# Reshaping a nanobody against RsfS

The target was the ribosomal silencing factor RsfS: MHIDALKTLVLDALEELKARDIAVLDVSRLTSVTDLMVVASGTSNRHLAALSDKVIQAAKEQGVPPLGVEGEAGADWVLVDLGDLVVHIMLPETRELYDLERLWADLPTDGVALEEEAHGAS

The starting nanobody, numbered sequentially rather than by an antibody scheme, was: QVQLVESGGGLVQSGDSLRLSCTASGRSISSFVTGWYRQAPGKRRELVADIEIGGGIYYADSVKGRFTISRDNTKDTVYLQMNSLKPEDTAVYYCNALSIFSAEAYWGKGTQVTVSS

Structure prediction before any mutation:
């Protein structure tokens, strides 16, 4: 599946179940593990689980079964690994503590998130 | 499954230097965002400095130019060199290892740094 289609799939799933503060960043320059990170907040541990399940179900329906899922058992931070895209779903206080957005604040927004708009430039 | 042990804290005077060390066991620190947080009495814990996955280094504005973070992957150790210490730097300093690819966070027990005027 094309990375832009995978991103849209994930965003739609998260928005359907009312995830908050969704952020998408290109992390391919930080690591070879994945290309995109999606970070979103949920309001409770059960909401995190519901959001992750929705993402998992949507991905499976499009033939992209998750490579891994972490943090489901009462966690305040859940991760869904879709290979080229990794989804982080967190309680707001956990997200604020780790401030994950700072990890990609140095990405060149002016240089265009290369993976999002200039797909072949990477 | 990762254990972090800090050392190097103490009582010093304003203007002095200290070097904190954090040694990891269980798993290699090379795959983590590793760094230092601090918590002063009555305040919430805050990020001081870390070494990101891509090797980028972040410093909080309050410590830029005075603190230096480094990492020795062969010893699984992260260091924080703290120069020109101020009373405002007084806090418990915590080592942290964060895996953003598996949603894991590990903390040390902390080491006290006290800077007298």
């Amino acid at each position: 599946m094309h990375i832009d289609a995978l991103k849209t799939l994930v965003l739609d799933a998260l928005e359907e179940l009312k995830a908050r503060d969704i952020a998408v960043l290109d992390v391919s320059r930080l690591t070879s593990v994945t290309d995109l990170m999606v970070v979103a907040s949920g309001t409770s541990n059960r909401h995190l689980a519901a959001l992750s399940d929705k993402v998992i179900q949507a991905a499976k329906e499009q033939g992209v079964p998750p490579l891994g899922v972490e943090g489901e058992a009462g966690a305040d931070w859940v991760l869904v690994d879709l290979g080229d895209l990794v989804v982080h779903i967190m309680l707001p206080e956990t997200r604020e503590l780790y401030d994950l957005e700072r990890l990609w604040a140095d990405l060149p927004t002016d240089g265009v998130a290369l993976e999002e708009e200039a797909h072949g430039a990477s | 499954q990762v254990q972090l042990v800090e050392s190097g804290g103490g009582l010093v005077q304003s203007g002095d230097s200290l070097r904190l060390s954090c040694t990891a066991s269980g798993r290699s620190i090379s795959s983590f965002v590793t760094g230092w947080y601090r918590q002063a009495p009555g305040k919430r814990r805050e990020l001081v400095a870390d070494i990101e996955i891509g090797g980028g280094i972040y410093y909080a504005d309050s410590v830029k130019g005075r603190f230096t973070i480094s990492r020795d992957n062969t010893k699984d150790t992260v260091y924080l060199q703290m120069n020109s210490l101020k009373p405002e730097d007084t806090a418990v300093y915590y080592c942290n290892a964060l895996s953003i690819f598996s949603a894991e966070a590990y903390w040390g027990k902390g080491t006290q740094v006290t800077v007298s005027s």

None of these binders was made or tested, and all structures and binding effects are computed predictions.

## The CDR3 loop and position 52 of CDR2

The first mutant was I100W, in the binder's CDR3. Ile100 rested against the target's Leu103 and made a hydrogen bond from its backbone to the target's His88. The predicted result was an increase in binding, and the mutant became the parent sequence, the design on which the next was built. Trp100 kept the hydrogen bond and spread across the target's Thr31, Met37, Leu100, Leu103 and Trp104. Its broad indole ring probably filled a largely hydrophobic hollow that isoleucine had only partly occupied.

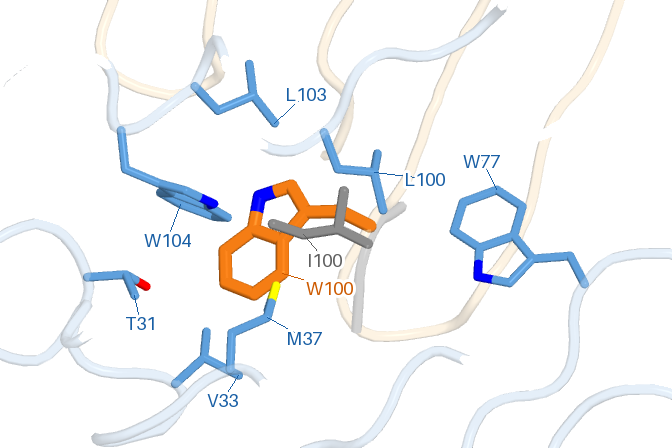
I100W beside the target's Thr31, Met37, Leu100, Leu103 and Trp104, with the old side chain in gray, the new one in orange and target residues in blue. Here and below, any dashes link polar atoms that lie close in one sampled model; some don't hold up in repeat predictions, and the text doesn't count them.

Next door, F101L replaced a phenylalanine that lay against the target's Val33. Modelled binding was about the same, and Phe101 stayed. Leucine reached Val33 too, suggesting that this contact did not need an aromatic ring.

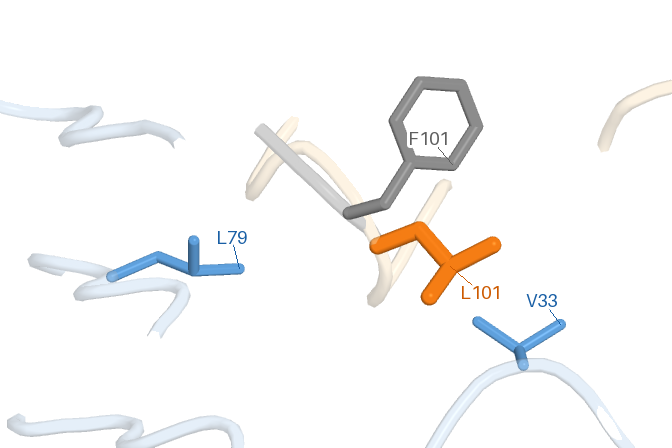
F101L with the target's Val33 and Leu79.

In CDR2, E52D shortened a glutamate that leaned on the target's Leu103. The predicted hold was neither appreciably tighter nor looser, so the parent sequence was retained. Asp52 only grazed Leu103, which suggests that the glutamate's contact had been worth little overall.

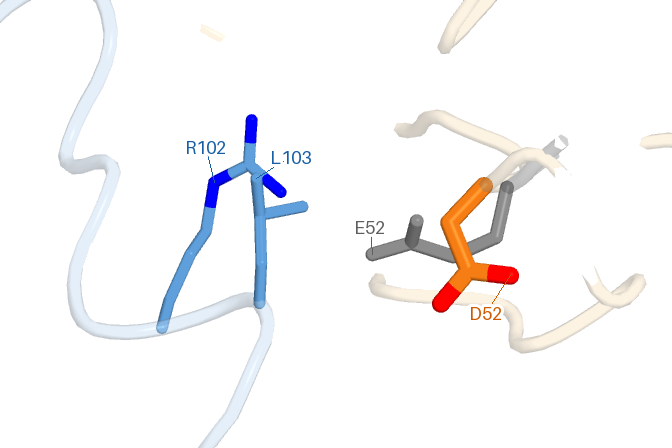
E52D with the target's Arg102 and Leu103.

W100F/F101T/A103M changed Trp100 in its hollow, Phe101 on the target's Val33, and Ala103, which sat against the target's Trp77 and Leu79. Carrying these, the binder was predicted to interact far more weakly than the parent sequence and was discarded. No reliable binding arrangement emerged, so there were no new contacts to read. Shrinking two large side chains while enlarging a small one may have spoiled the loop's fit.

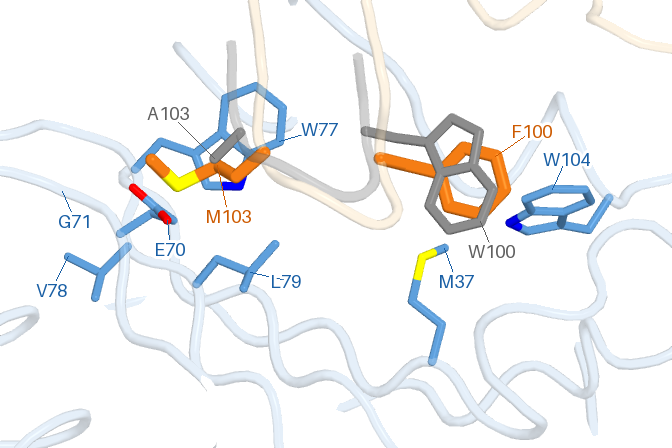
W100F and A103M among the target's Met37, Glu70, Trp77, Leu79 and Trp104.

S99G/A105N altered Ser99, which brushed the target's Trp77, and Ala105, which lay on the target's Tyr98. Computed binding fell steeply, and neither substitution was kept. This binder could not be placed with confidence either. Glycine may have made the loop too flexible, or polar asparagine may have suited the tyrosine ring less well than a methyl group.

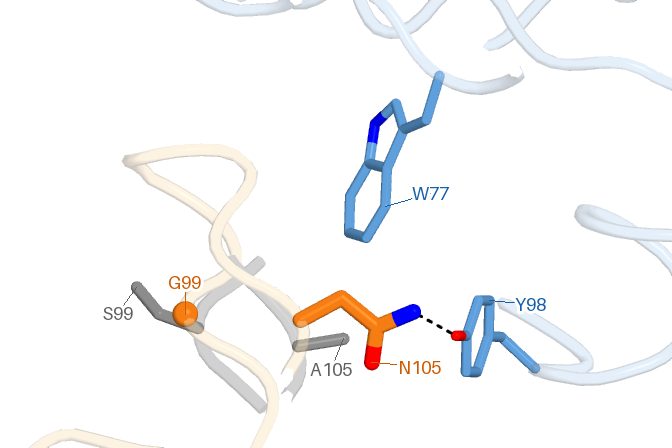
S99G and A105N with the target's Trp77 and Tyr98.

## CDR2 and the surface around the target's Leu103

E52Q exchanged the glutamate resting on the target's Leu103 for its neutral amide. Predicted binding was stronger, and the substitution was carried forward. Gln52 still lay against Leu103 and now also hydrogen-bonded to its backbone. The likely reason is that an amide can donate a hydrogen bond to a backbone carbonyl, which charged glutamate and aspartate cannot.

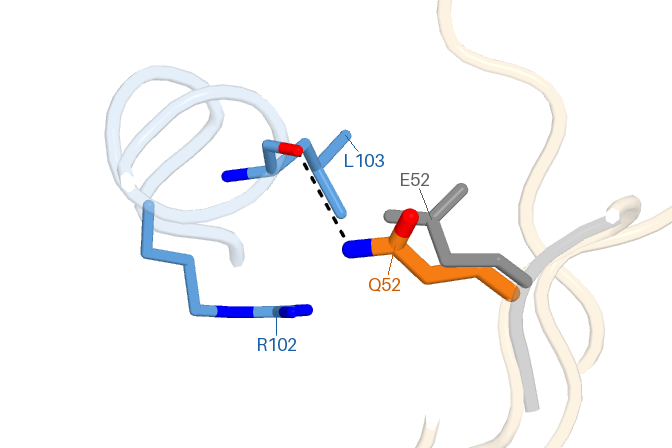
E52Q with the target's Arg102 and Leu103.

V33I/I53P/G54K combined a change at the binder's Val33, a CDR1 residue touching the target's Leu103, with changes at two CDR2 positions that had no stable contact. The modelled grip tightened, and all three entered the parent sequence. Ile33 stayed on Leu103, while Pro53 and Lys54 found no steady partner. Trp100 gained packing against the target's His88, and Gln52 lost its packing on Leu103. A fuller side chain at 33 or a stiffer CDR2 might have helped, but the effects could not be separated.

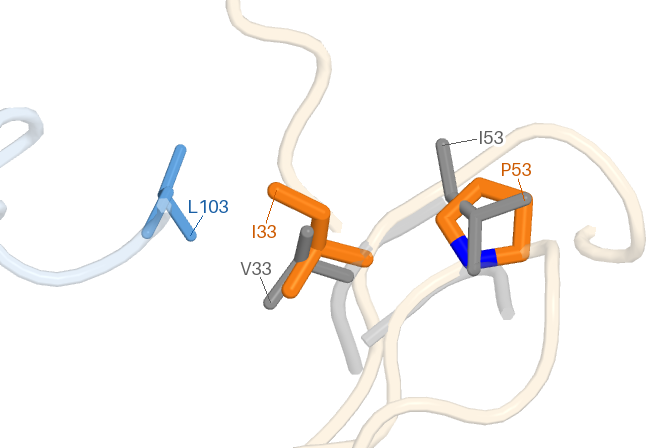
V33I and I53P with the target's Leu103.

D50R/S102R reversed the charge of Asp50, which formed a salt bridge with the target's Arg102, and replaced Ser102, which skimmed the target's Glu70 and Leu79. With both arginines, the binder formed a stronger predicted interaction than the parent sequence and took its place. Arg50 hydrogen-bonded to the backbone of the target's Tyr98 and Asp99 and lay along Leu103, whereas the binder's Arg102 remained peripheral.

Elsewhere, the binder's Tyr37 gained a hydrogen bond to the target's Leu97 backbone and Gln52 settled against Leu103 and Leu107, although framework residues Arg45 and Leu47 lost contacts. The new backbone bonds plausibly outweighed the salt bridge, but neither arginine was introduced alone.

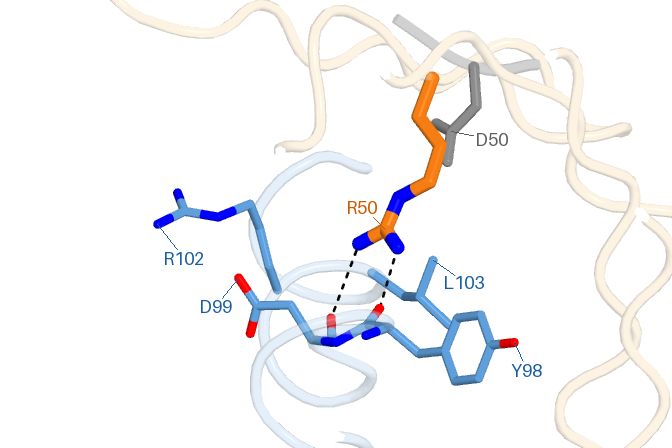
D50R with the target's Tyr98, Asp99, Arg102 and Leu103.

## The loop residues surrounding the core

K54E/S99G/A103S replaced Lys54, which by now hydrogen-bonded to the backbone of the target's Leu30, along with Ser99 at the edge of the target's Trp77 and Ala103 on Trp77 and Leu79. The prediction was a large decrease in binding, and the mutant was dropped. Glu54 only grazed the target's Leu107, and Gly99 had no lasting contact. Ser103 traded hydrophobic packing for hydrogen bonds to the target's Glu70, while Arg50 and Trp100 each lost contacts. The new polar bonds, which must compete with water, apparently did not repay those losses.

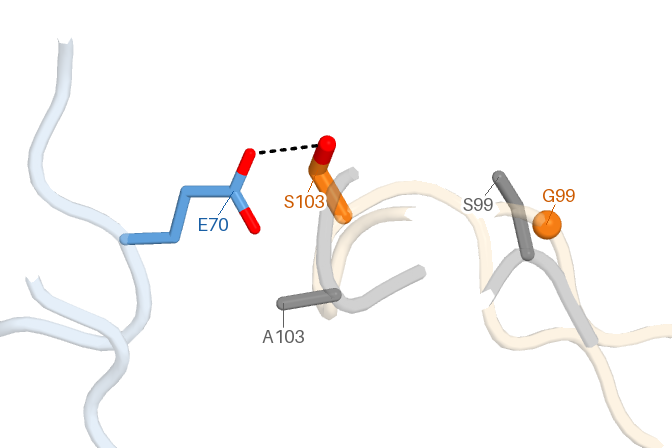
A103S and S99G with the target's Glu70, the old binder superimposed on the new pose.

In I57V/F101P/R102S, the outgoing Phe101 lay on the target's Val33, while Ile57 brushed Asp106 and the binder's Arg102 brushed Glu70 and Leu79. Binding was computed to be much weaker, leaving the parent sequence in place. Pro101 still met Val33, Ser102 stayed marginal and Val57 had no steady contact. However, the binder's Leu98 came off the target's Tyr98, and Trp100 came off Thr34. Proline restricts the backbone and may have distorted CDR3, though the other substitutions could have contributed.

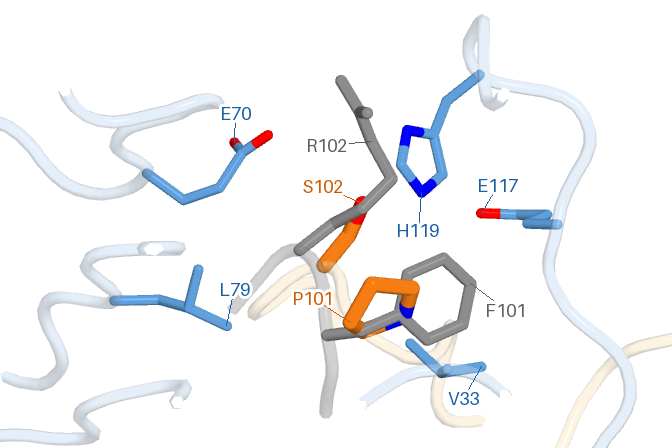
F101P and R102S with the target's Val33, Glu70, Leu79, Glu117 and His119.

I33L/R102G changed the isoleucine on the target's Leu103 and the arginine near its Glu70 and Leu79. The expected hold was far looser, and the pair was set aside. With no dependable model of the complex, contacts could not explain why. Leucine's different branching and glycine's flexibility were both possible causes.

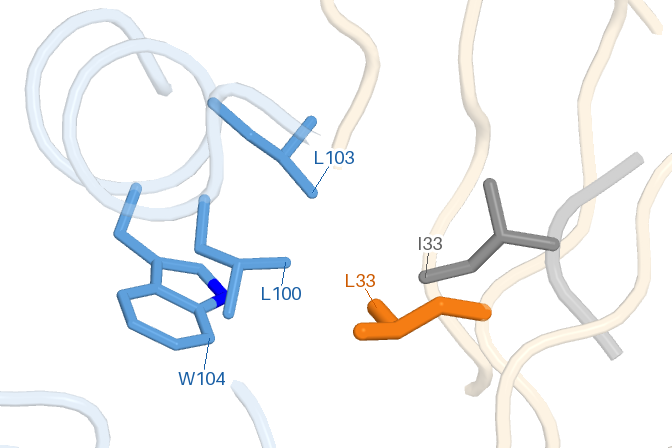
I33L with the target's Leu100, Leu103 and Trp104.

G56E/A105G replaced Gly56, which lightly touched the target's Asp106, Leu107 and Pro108, and Ala105 on the target's Tyr98. This binder's predicted interaction fell far below that of the parent sequence, so it went no further. Glu56 found no stable partner, Gly105 scarcely reached Tyr98, and the binder's Gln52 and Tyr58 lost packing. An acid near Asp106 may have pushed CDR2 away, while removing alanine's methyl group probably cost a useful contact.

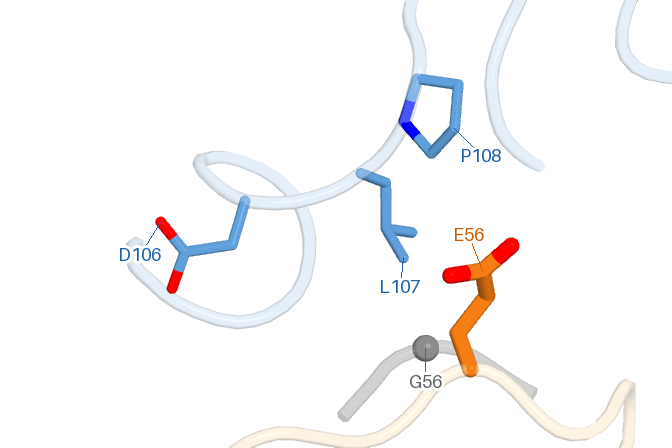
G56E with the target's Asp106, Leu107 and Pro108.

N96W/S99Y put large aromatics in place of Asn96 and Ser99, which just reached the target's Tyr98 and Trp77, respectively. Predicted binding dropped sharply, and both were rejected. Trp96 did press against Tyr98, and the binder's Phe101 and Arg102 picked up contacts, but Tyr99 made none that lasted. Meanwhile Leu98 lost the target's Tyr98, and Trp100 lost Thr31 and Thr34. The extra bulk seems to have displaced more valuable packing than it added.

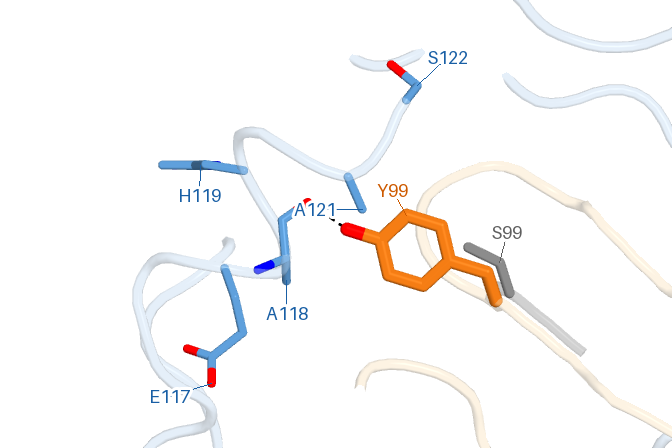
S99Y with the target's Glu117, Ala118, His119, Ala121 and Ser122.

## Where CDR2 and CDR3 meet the target's Leu103 and Trp77

R50P replaced the arginine that bonded to the backbone of the target's Tyr98 and Asp99 and lay along Leu103. Modelled binding afterward was far weaker, so Arg50 remained. Pro50 touched Leu103 but could not supply the hydrogen bonds. The binder shifted, Tyr37 lost its bond to the target's Leu97, and Gln52 and Trp100 no longer packed against Leu103. This suggests that Arg50 helped position the surrounding interface.

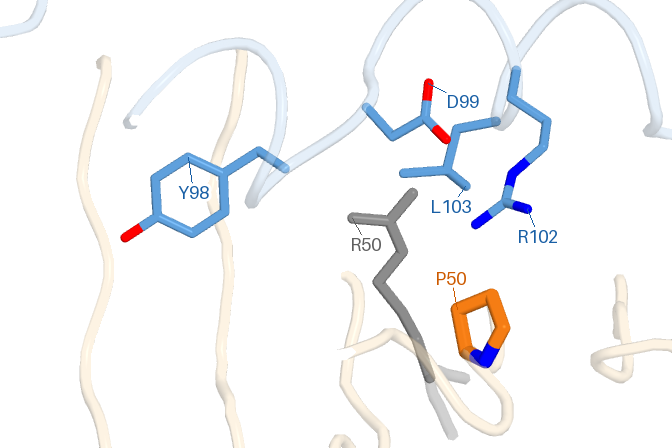
R50P with the target's Tyr98, Asp99, Arg102 and Leu103.

A103V enlarged the alanine seated on the target's Trp77 and Leu79. The predicted hold loosened, and alanine was retained. Val103 kept those contacts, added the target's Glu70 and Val78, and hydrogen-bonded to Glu70 through its own backbone. The contacts alone did not explain the decline, although a branched side chain may have strained a snug site.

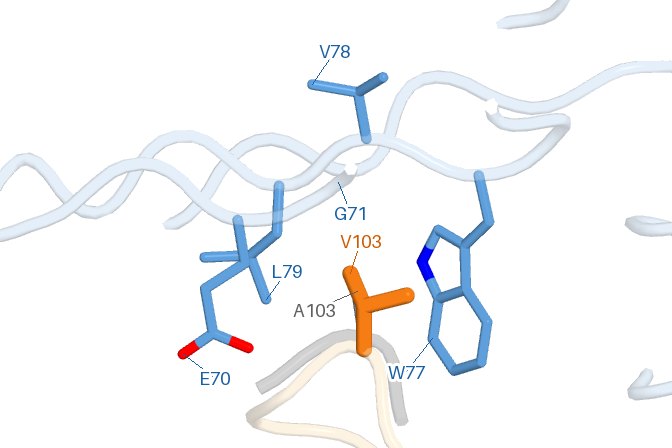
A103V with the target's Glu70, Trp77, Val78 and Leu79.

Q52N/G56R/L98V spanned both loops. Gln52 had bonded to the target's Leu103 backbone and rested on Leu103 and Leu107, Gly56 had skimmed Asp106 through Pro108, and Leu98 had lain on Trp77 and Tyr98. Carrying the three substitutions, the binder had a much weaker computed interaction than the parent sequence and was not kept.

Arg56 formed a salt bridge with the target's Asp106, and Val98 kept leucine's partners, but Asn52 lost the hydrogen bond and the binder moved on the target. Asparagine was probably too short to reach, though it cannot be blamed alone.

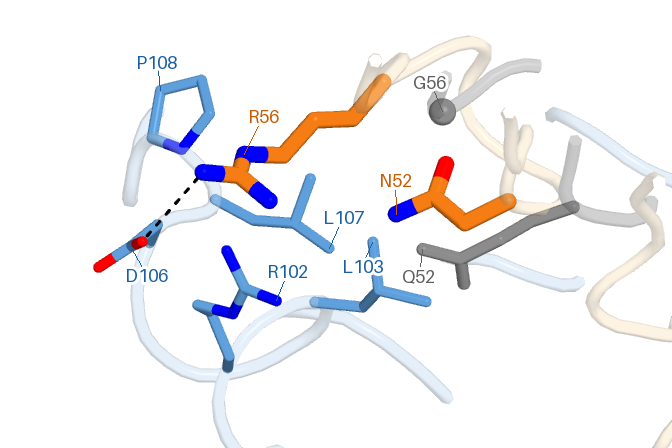
G56R and Q52N with the target's Leu103, Asp106, Leu107 and Pro108.

Q52E/W100F/R102S changed the same glutamine, the binder's Arg102 near the target's Glu70 and Leu79, and Trp100, which now contacted the target's Thr31, Val33, Thr34, Met37, His88, Leu103 and Trp104. The predicted effect was a large loss of binding, and the parent sequence stood. Glu52 touched Leu103 without the hydrogen bond, Ser102 remained marginal, and the binder's Ile33 came off Leu103. Phe100 met the target's Trp77, Leu100, Leu103 and Trp104 but missed the stretch from Thr31 to Met37. The smaller ring and the missing amide probably both mattered.

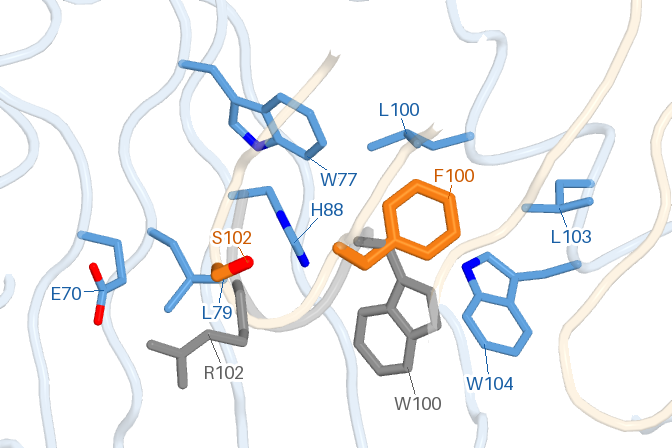
W100F and R102S with the target's Glu70, Trp77, Leu79, Leu100, Leu103 and Trp104.

## The whole interface

The best design carried V33I/D50R/E52Q/I53P/G54K/I100W/S102R. It was predicted to bind far better than the starting nanobody, with a confidently modelled interface.

Its sequence was: QVQLVESGGGLVQSGDSLRLSCTASGRSISSFITGWYRQAPGKRRELVARIQPKGGIYYADSVKGRFTISRDNTKDTVYLQMNSLKPEDTAVYYCNALSWFRAEAYWGKGTQVTVSS

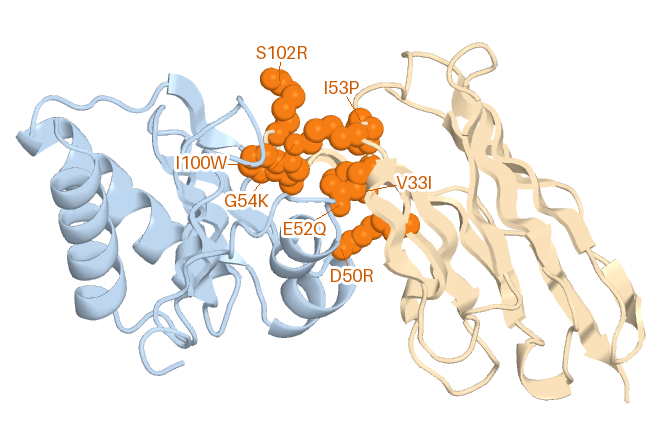
The final complex, with the target in pale blue, the binder in pale orange and side chains that differ from the start as orange spheres.

The predictions favored a binder that covered the hydrophobic surface around the target's Leu103 and hydrogen-bonded to the nearby backbone. Single substitutions supported a large aromatic tryptophan at binder position 100, glutamine's neutral amide at 52, and arginine over proline at 50, where its long side chain reached the target's backbone.

Around these, the favored design placed hydrophobic Ile33 on the target's Leu103, Leu98 on Trp77 and Tyr98, and Phe101 on Val33, where leucine served about equally. Small alanines suited binder positions 103 and 105. Lys54 and Tyr58 extended the CDR2 contact, and framework residues Tyr37, Arg44 and Trp107 engaged the target's Glu96 to Tyr98.

The predictions disfavored proline at binder position 50 and valine at 103. They also went against mutants that shrank Trp100, added glycine or proline to CDR3, crowded positions 96 and 99, or put acids at 54 or 56, although those changes were only seen in combinations. New contacts at the rim did not rescue predicted binding when Trp100's packing or the CDR2 hydrogen bonds to the target's backbone were disturbed.